User: The target is UPF0235 protein F1847_02835, from Thermodesulfobacterium.

Target sequence: MVLEVKVHPEKKKDRVLGYKLPNFLEVELRAKPQNNQANEALKQLLSTIFKISEGQIKIIKGKTQPKKLVNLEGLDQSQFEVYIKKFLKKE

Starting antibody Fv: VH: QVQLVESGPALVKPTQTLTLTCSFSGFSLSTSDLGVSWIRQPPGKALEWLALIIIDDYKAYSSSLKTRLTISKDTSKSQVVLTMTNMDPVDTATYYCARTYFYEGTDDFAIDLWGRGTLVTVSS VL: QPVLTQPPSASGTPGQRVTISCSGSSSLTESSAVSWYQQVPGTAPKLLIYGNSNRPSGVPDRFSGSKSATSASLAISGLQSEDEADYYCAAEDSDRMAITVFGGGTKLTVL

A model of the two together, with the target as the first chain:
Amino acid sequence: MVLEVKVHPEKKKDRVLGYKLPNFLEVELRAKPQNNQANEALKQLLSTIFKISEGQIKIIKGKTQPKKLVNLEGLDQSQFEVYIKKFLKKE
Amino acid sequence: QVQLVESGPALVKPTQTLTLTCSFSGFSLSTSDLGVSWIRQPPGKALEWLALIIIDDYKAYSSSLKTRLTISKDTSKSQVVLTMTNMDPVDTATYYCARTYFYEGTDDFAIDLWGRGTLVTVSS
Amino acid sequence: QPVLTQPPSASGTPGQRVTISCSGSSSLTESSAVSWYQQVPGTAPKLLIYGNSNRPSGVPDRFSGSKSATSASLAISGLQSEDEADYYCAAEDSDRMAITVFGGGTKLTVL
Repeated sequence: MVLEVKVHPEKKKDRVLGYKLPNFLEVELRAKPQNNQANEALKQLLSTIFKISEGQIKIIKGKTQPKKLVNLEGLDQSQFEVYIKKFLKKE
Repeated sequence: QVQLVESGPALVKPTQTLTLTCSFSGFSLSTSDLGVSWIRQPPGKALEWLALIIIDDYKAYSSSLKTRLTISKDTSKSQVVLTMTNMDPVDTATYYCARTYFYEGTDDFAIDLWGRGTLVTVSS
Repeated sequence: QPVLTQPPSASGTPGQRVTISCSGSSSLTESSAVSWYQQVPGTAPKLLIYGNSNRPSGVPDRFSGSKSATSASLAISGLQSEDEADYYCAAEDSDRMAITVFGGGTKLTVL
């Protein structure tokens, strides 16, 4: 599925701020925005949340911007909702 | 071998719904680097972008026309369909379908391949 | 709504250099990528430049693009009679993801 992701870099921890159905996610990352560091941290966070490999995560647009389109290969809408709710309960 | 071809009615009456089909070949919408866009051009006027569809039915619409537009795809037929409701004489234009390419490693994108266009006239 | 402003017309003589501007305070940011399209009358548009300055295969090197902050430019050197066409810039809408905005177009006349 394709997500719209809003990223806030250079924060104290990698975490989910919130989500909106069907396909919006807002996150904070510790990584700096330079040299693709925030994008790699984003893929690592999404891999952890959705239990997919980083190779299944492709940034389609917004590689240099806080607003991004991200493809999660092999994930559907029902899986998105289940995994994100489970992740937020543990935080 | 890579091409897009628009099809649909040449004449539509005011208030009717326009349905346009884009048949494409030589590429697929099964990867995240490609999409199909619709663009129109009223006679003697500028290009106006209408809509985009990409992998997993992610869609974007012109903000001013969003309530009148629906884009869909049939991957098995290599087709994209645009519908536009409540047609008016000001909607008379050449309608293009075109391929949008998202370049890997950058934020660059382009409308890199265009159909020949189809003229749609809206008149009573 | 975002607007990309181009001069409505431009002209030059064969062999000269012509530039066409594209500006937009809300549609172009420093991080925006601009593309340019050529439309010969009666034909579909053709991609000339993507990513501000990159030429796709088959586009002559006399076409070049550049961008600063909120302004982009297409330059045509060694102007030829077949360059007589309409030219459009395009960029992504700064407020809405995946929405494209075209400039108003520039009619180039080769004298």

All structures and binding outcomes here are computational predictions, not measurements.

The first design has H:Y103→I, where H: and L: mark the heavy and light chains, target residues have no prefix, and each chain is numbered sequentially. What happens?

Model: The modelled interaction gets weaker. H:Y103, in CDR-H3, only grazes K63, and with isoleucine the antibody has no reliable placement on the target. So faint a contact does not explain the loss, though the tyrosine may help shape the loop. The starting design remains the template on which replacements are made.

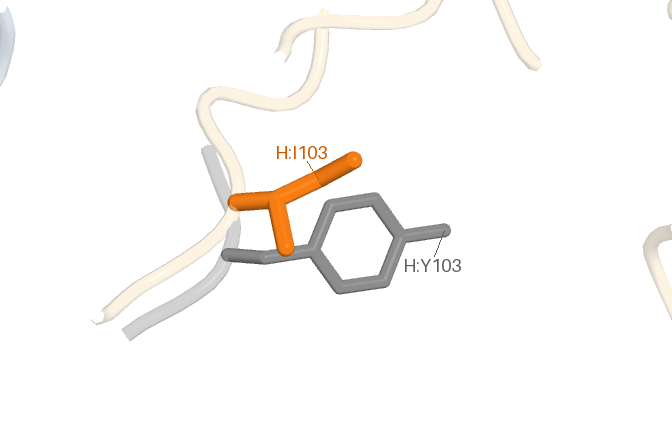
H:Y103→I is shown with the old side chain gray and the new one orange; target residues are blue in the close-ups, but none is near enough to appear here. Throughout, dashed lines are the polar contacts of just the one model drawn; the text follows the consensus of the predictions, so the two can differ.

User: What about H:S32→D together with H:Y58→R?

Model: The modelled interaction becomes far weaker. H:S32 in CDR-H1 rests against I60 and N71, while H:Y58 in CDR-H2 lies on V2, E4 and L69 and hydrogen bonds to E4. The new complex is too uncertain to read contacts from. Both replacements bring charge next to hydrophobic residues, which may be costly, but their effects cannot be separated.

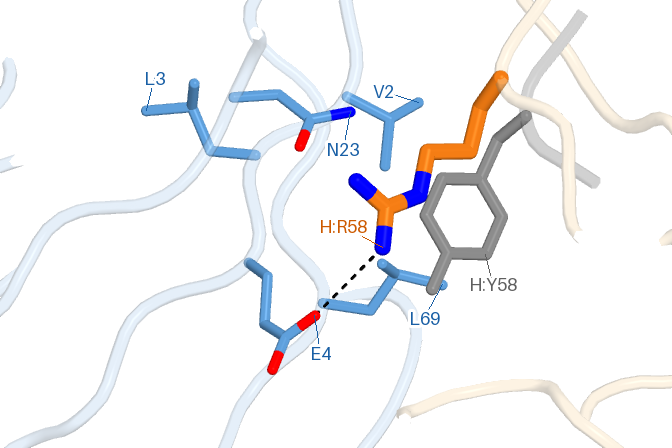
H:Y58→R is shown beside the target's V2, L3, E4, N23 and L69.

User: And H:Y58→T alone?

Model: This also leaves the modelled interaction much weaker, with no trustworthy pose. Threonine keeps a hydroxyl, but is probably too short to reach E4 or to cover V2 and L69 as the ring does.

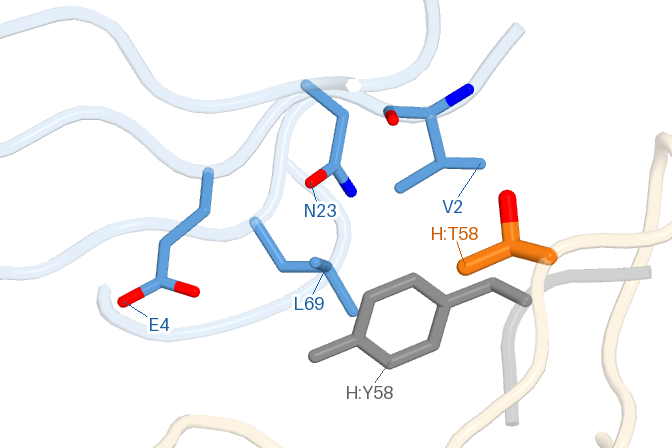
H:Y58→T is shown with V2, E4, N23 and L69 of the target.

User: What does L:A98→L do?

Model: It strengthens the modelled interaction, and this design becomes the template. In CDR-L3, alanine hardly reaches K61 and L69, whereas leucine packs against both. It plausibly fills a space between L69 and the hydrocarbon stem of the lysine.

Other contacts shift too. H:I55 meets N71, H:F109 meets K61, H:D56 moves its hydrogen bond from the backbone of M1 to that of V2, and L:E92 stops packing against K61.

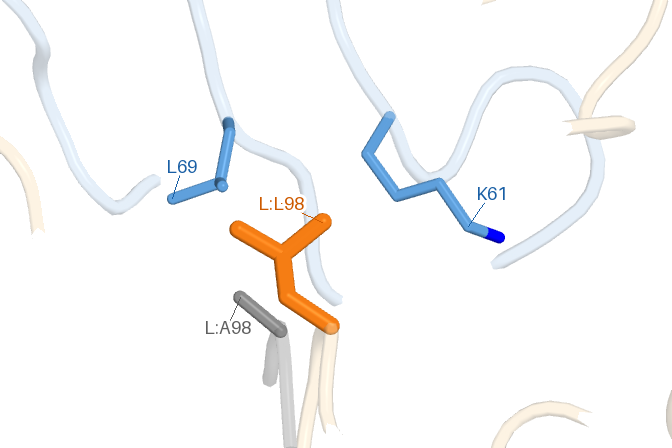
L:A98→L is shown next to the target's K61 and L69.

User: How does H:S32→G with H:G105→K fare?

Model: The modelled interaction is essentially unchanged, so the template stays. Glycine gives up most of the serine's contact with I60. In CDR-H3, H:G105 only brushes K63, and the lysine finds no lasting partner. H:T106 loses its backbone hydrogen bond to K63, while H:E104 gains a salt bridge to that residue and H:F102 packs against K61. These gains and losses may cancel.

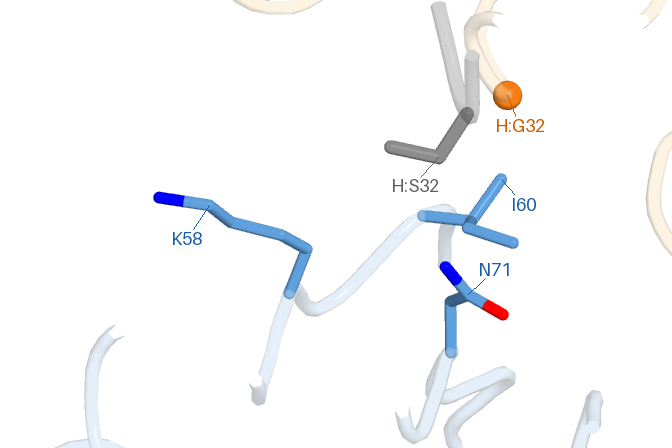
H:S32→G is shown near K58, I60 and N71 of the target.

User: Suppose the design has L:M97→W and L:L98→M.

Model: Then the modelled interaction weakens, and neither is kept. L:M97 lies against K61, K67 and L69; tryptophan keeps the last two and trades K61 for K68. Methionine at L:98 touches K61 and L69, just as leucine does. The rigid indole or the more flexible methionine might fit less well, but such similar contacts do not settle the cause.

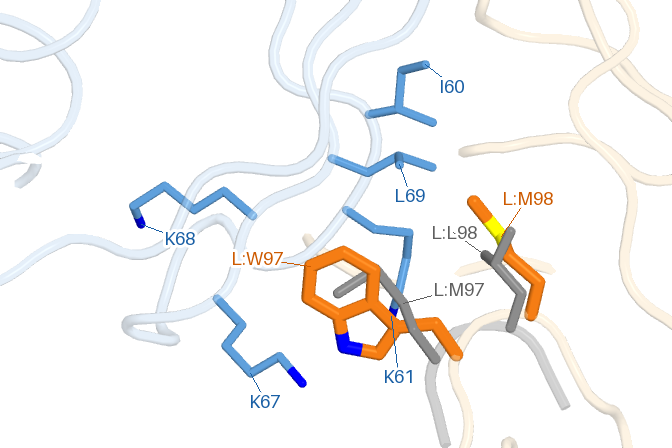
L:M97→W and L:L98→M are shown with the target's I60, K61, K67, K68 and L69.

User: What comes of H:S32→R and L:L98→R?

Model: A far weaker modelled interaction, and no dependable pose. In the template, H:S32 touches I60 and L:L98 touches K61 and L69. Long, positive side chains probably suit these hydrophobic spots poorly, especially with target lysines nearby, although either replacement could account for the loss.

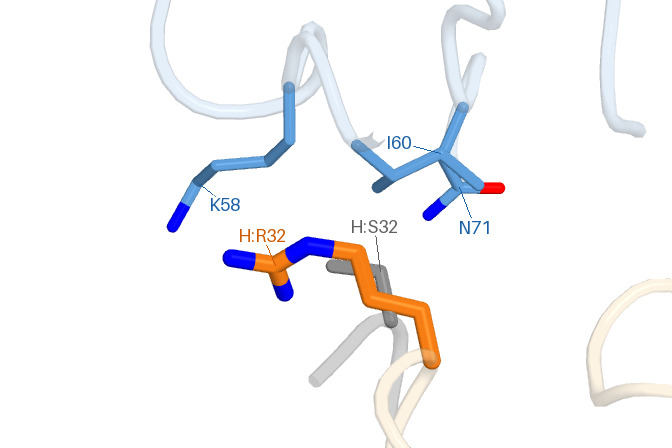
H:S32→R is shown beside the target's K58, I60 and N71.

User: And if the replacement is H:I55→W?

Model: The modelled interaction drops sharply. H:I55 in CDR-H2 sits against N71, and with tryptophan the model cannot place the antibody with confidence. The likely reason is too little room for so large a ring system.

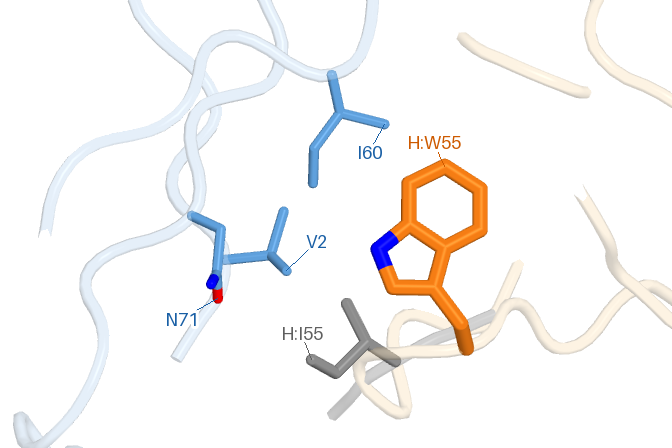
H:I55→W is shown with V2, I60 and N71 of the target.

User: What is the result of H:S32→T with H:D56→G?

Model: The modelled interaction gets much stronger, and both replacements enter the template. Where serine touches only I60, threonine packs against K58, I60 and N71, so its extra methyl group seems to fit this strand surface well. H:D56 lies on M1 and V2 and hydrogen bonds to the V2 backbone, and glycine gives all of that up. Removing the aspartate might relax CDR-H2 or avoid burying a charge, so the credit belongs to the pair.

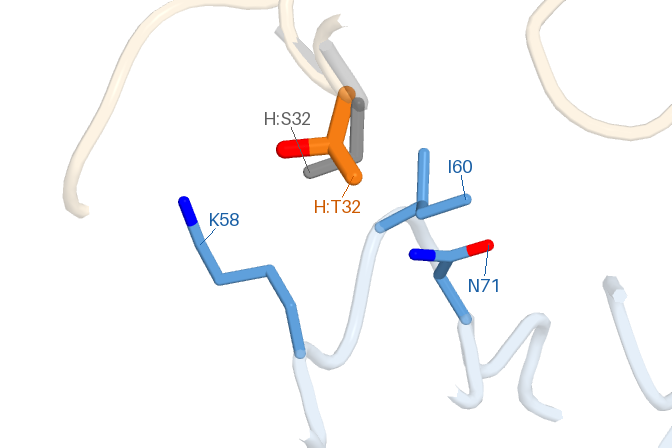
H:S32→T is shown against the target's K58, I60 and N71.

User: How about H:I54→Y and H:D107→Q?

Model: With these, the modelled interaction is weaker, and the template stands. H:I54 in CDR-H2 scarcely reaches I60, and tyrosine packs against both V2 and I60. H:D107 in CDR-H3 grips a target loop: it lies along K61, G62 and K63, hydrogen bonds to the backbone of G62, K63 and T64, and forms a salt bridge with K63. The neutral glutamine merely skims I60, K61 and G62.

Elsewhere, H:Y58 trades packing on E4 for N23, H:T32 leaves K58 and H:I55 leaves N71, while H:F109 reaches L69 and the backbone of L:S94 hydrogen bonds to K67. Losing the loop grip is a plausible cause, but the tyrosine may also displace its neighbors.

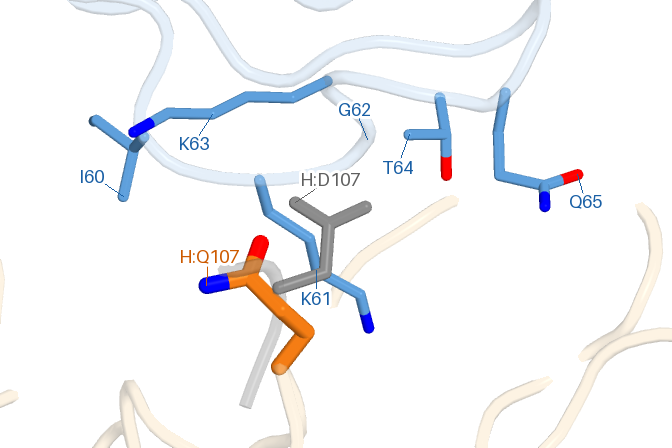
H:D107→Q is shown along the target's I60, K61, G62, K63, T64 and Q65.

User: What happens with H:T32→S and H:D107→E?

Model: The modelled interaction gets far weaker, conservative as both replacements are. Serine keeps I60 but loses K58 and N71. Glutamate lies against G62, K63 and T64 and still hydrogen bonds to the backbone of G62 and K63. However, the T64 hydrogen bond, the K63 salt bridge and the K61 packing disappear, as does the H:T106 backbone bond to K63. The longer side chain may misplace the carboxylate, though the missing methyl at H:32 could matter as much.

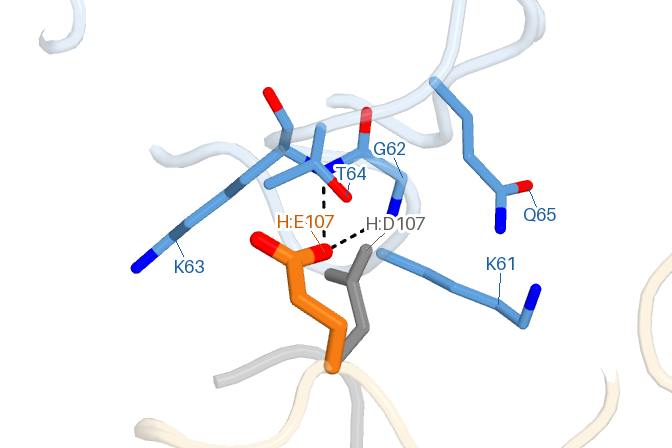
H:D107→E is shown with K61, G62, K63, T64 and Q65 of the target.

User: What does the model make of L:S94→P?

Model: The modelled interaction holds about level, and the replacement is not carried forward. Neither serine nor proline at this CDR-L3 position keeps a steady contact with the target. L:M97 picks up packing against K61, with no evident benefit.

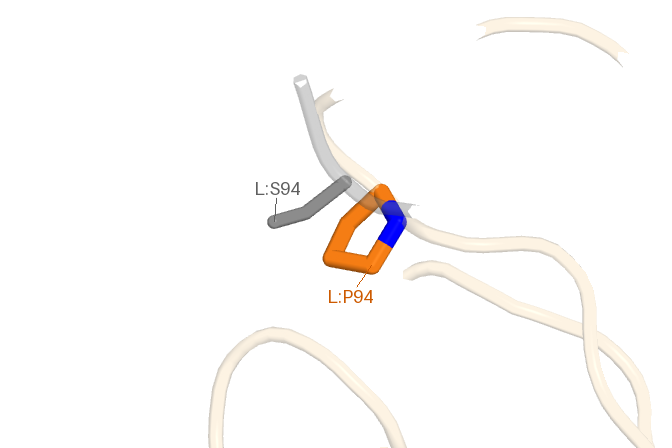
L:S94→P is shown with no target residue close enough to be drawn.

User: And H:Y58→F?

Model: It makes the modelled interaction weaker. Phenylalanine still covers V2 and L69, but loses both the packing and the hydrogen bond with E4. Since only the hydroxyl is removed, that group appears to be useful. The larger loss with threonine, on an earlier template, suggests that the ring matters too.

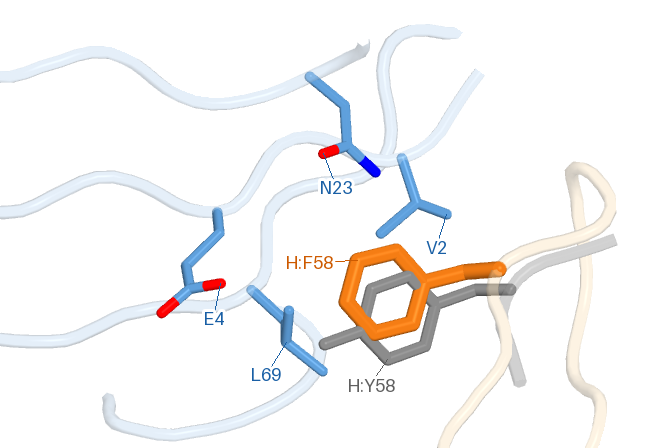
H:Y58→F is shown beside the target's V2, E4, N23 and L69.

User: How does H:T32→M turn out?

Model: The modelled interaction is much weaker. Methionine touches K58, I60 and N71, just as threonine does, but H:F102 in CDR-H3 loses I60 and H:T106 loses its backbone hydrogen bond to K63. The longer side chain may push that loop out of position, so reaching the same partners need not mean fitting equally well.

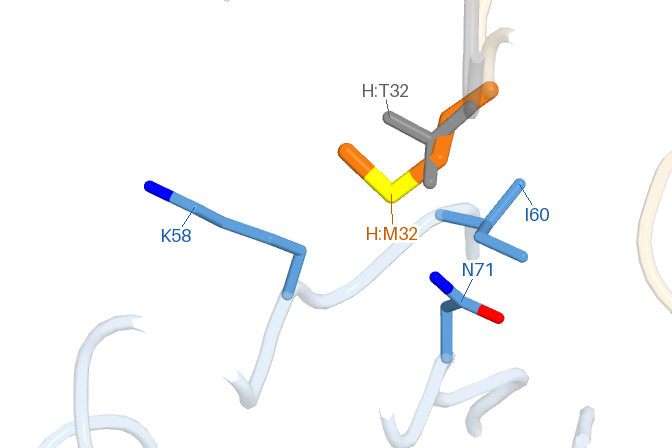
H:T32→M is shown with the target's K58, I60 and N71.

User: What about H:I55→V with H:G105→D?

Model: The modelled interaction gets stronger, making this design the template. Valine keeps the isoleucine's contact with N71, and neither glycine nor aspartate at H:105 holds a steady target contact. H:E104 gains a salt bridge to K63, while H:T106 loses its bond to K63 and L:L98 its packing against K61.

Extra negative charge may suit this lysine-rich surface, or valine may fit more easily. The contacts do not decide it, and the same salt bridge appears without any overall gain in the design containing H:G105→K.

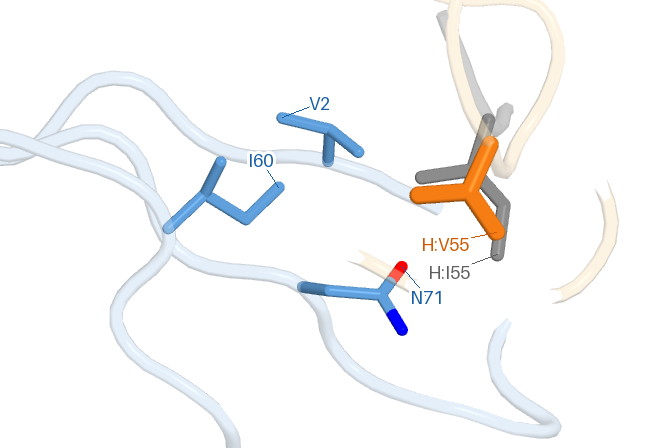
H:I55→V is shown near V2, I60 and N71 of the target.

User: And L:E92→D together with L:L98→G?

Model: The modelled interaction weakens greatly, and both are dropped. L:E92 in CDR-L3 packs against K61 and forms a salt bridge with it; the shorter aspartate keeps only the bridge. Glycine at L:98 gives up L69.

H:E104 also loses a salt bridge to K58, and H:D107 loses its G62 packing and its hydrogen bond to the K63 backbone. New hydrogen bonds from H:T32 to K58 and from the H:D107 backbone to K61, plus H:F102 packing against K61, do not compensate. Shortening both side chains probably leaves CDR-L3 fitting loosely, though the share of each is unknown.

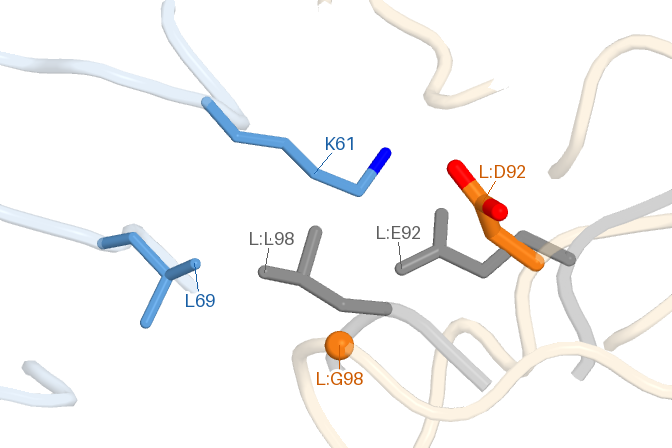
L:E92→D and L:L98→G are shown with the target's K61 and L69.

User: Which design is best overall?

Model: The one carrying H:S32→T, H:I55→V, H:D56→G, H:G105→D and L:A98→L. Its modelled interaction is far stronger than the starting design's, and its interface is predicted with confidence.

Its sequence is: VH: QVQLVESGPALVKPTQTLTLTCSFSGFSLSTTDLGVSWIRQPPGKALEWLALIIVGDYKAYSSSLKTRLTISKDTSKSQVVLTMTNMDPVDTATYYCARTYFYEDTDDFAIDLWGRGTLVTVSS VL: QPVLTQPPSASGTPGQRVTISCSGSSSLTESSAVSWYQQVPGTAPKLLIYGNSNRPSGVPDRFSGSKSATSASLAISGLQSEDEADYYCAAEDSDRMLITVFGGGTKLTVL

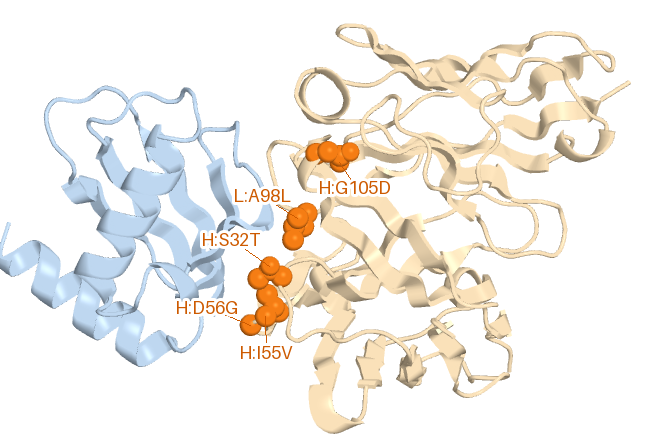
The whole final complex is shown with the target pale blue, the antibody pale orange and the side chains that differ from the start as orange spheres.

User: What does this target want from a binder?

Model: The predictions favor closely fitted side chains on its strands and acidic ones around its lysines. On the strands, that means tyrosine at H:58 to cover V2 and L69 and hydrogen bond to E4, a compact threonine at H:32 against K58, I60 and N71, and a modest aliphatic residue at H:55 against N71. Leucine at L:98 and methionine at L:97 cover L69, while H:F102 and H:F109 rest on I60 and K61 respectively.

Among the acidic residues, the short H:D107 holds the backbone of the G62 to T64 loop, H:E104 pairs with K58 and K63, and the longer reach of L:E92 lets it both pair with K61 and pack against it. The best design also has glycine at H:56 and aspartate at H:105, though neither is tested alone.

The predictions disfavor long or bulky side chains at H:32 and H:55, removing the ring or hydroxyl of H:Y58, and swapping H:Y103 for isoleucine despite its faint contact. On the evidence of paired replacements only, they also argue against charge at H:32, arginine or glycine at L:98, and changing the length or charge of H:D107.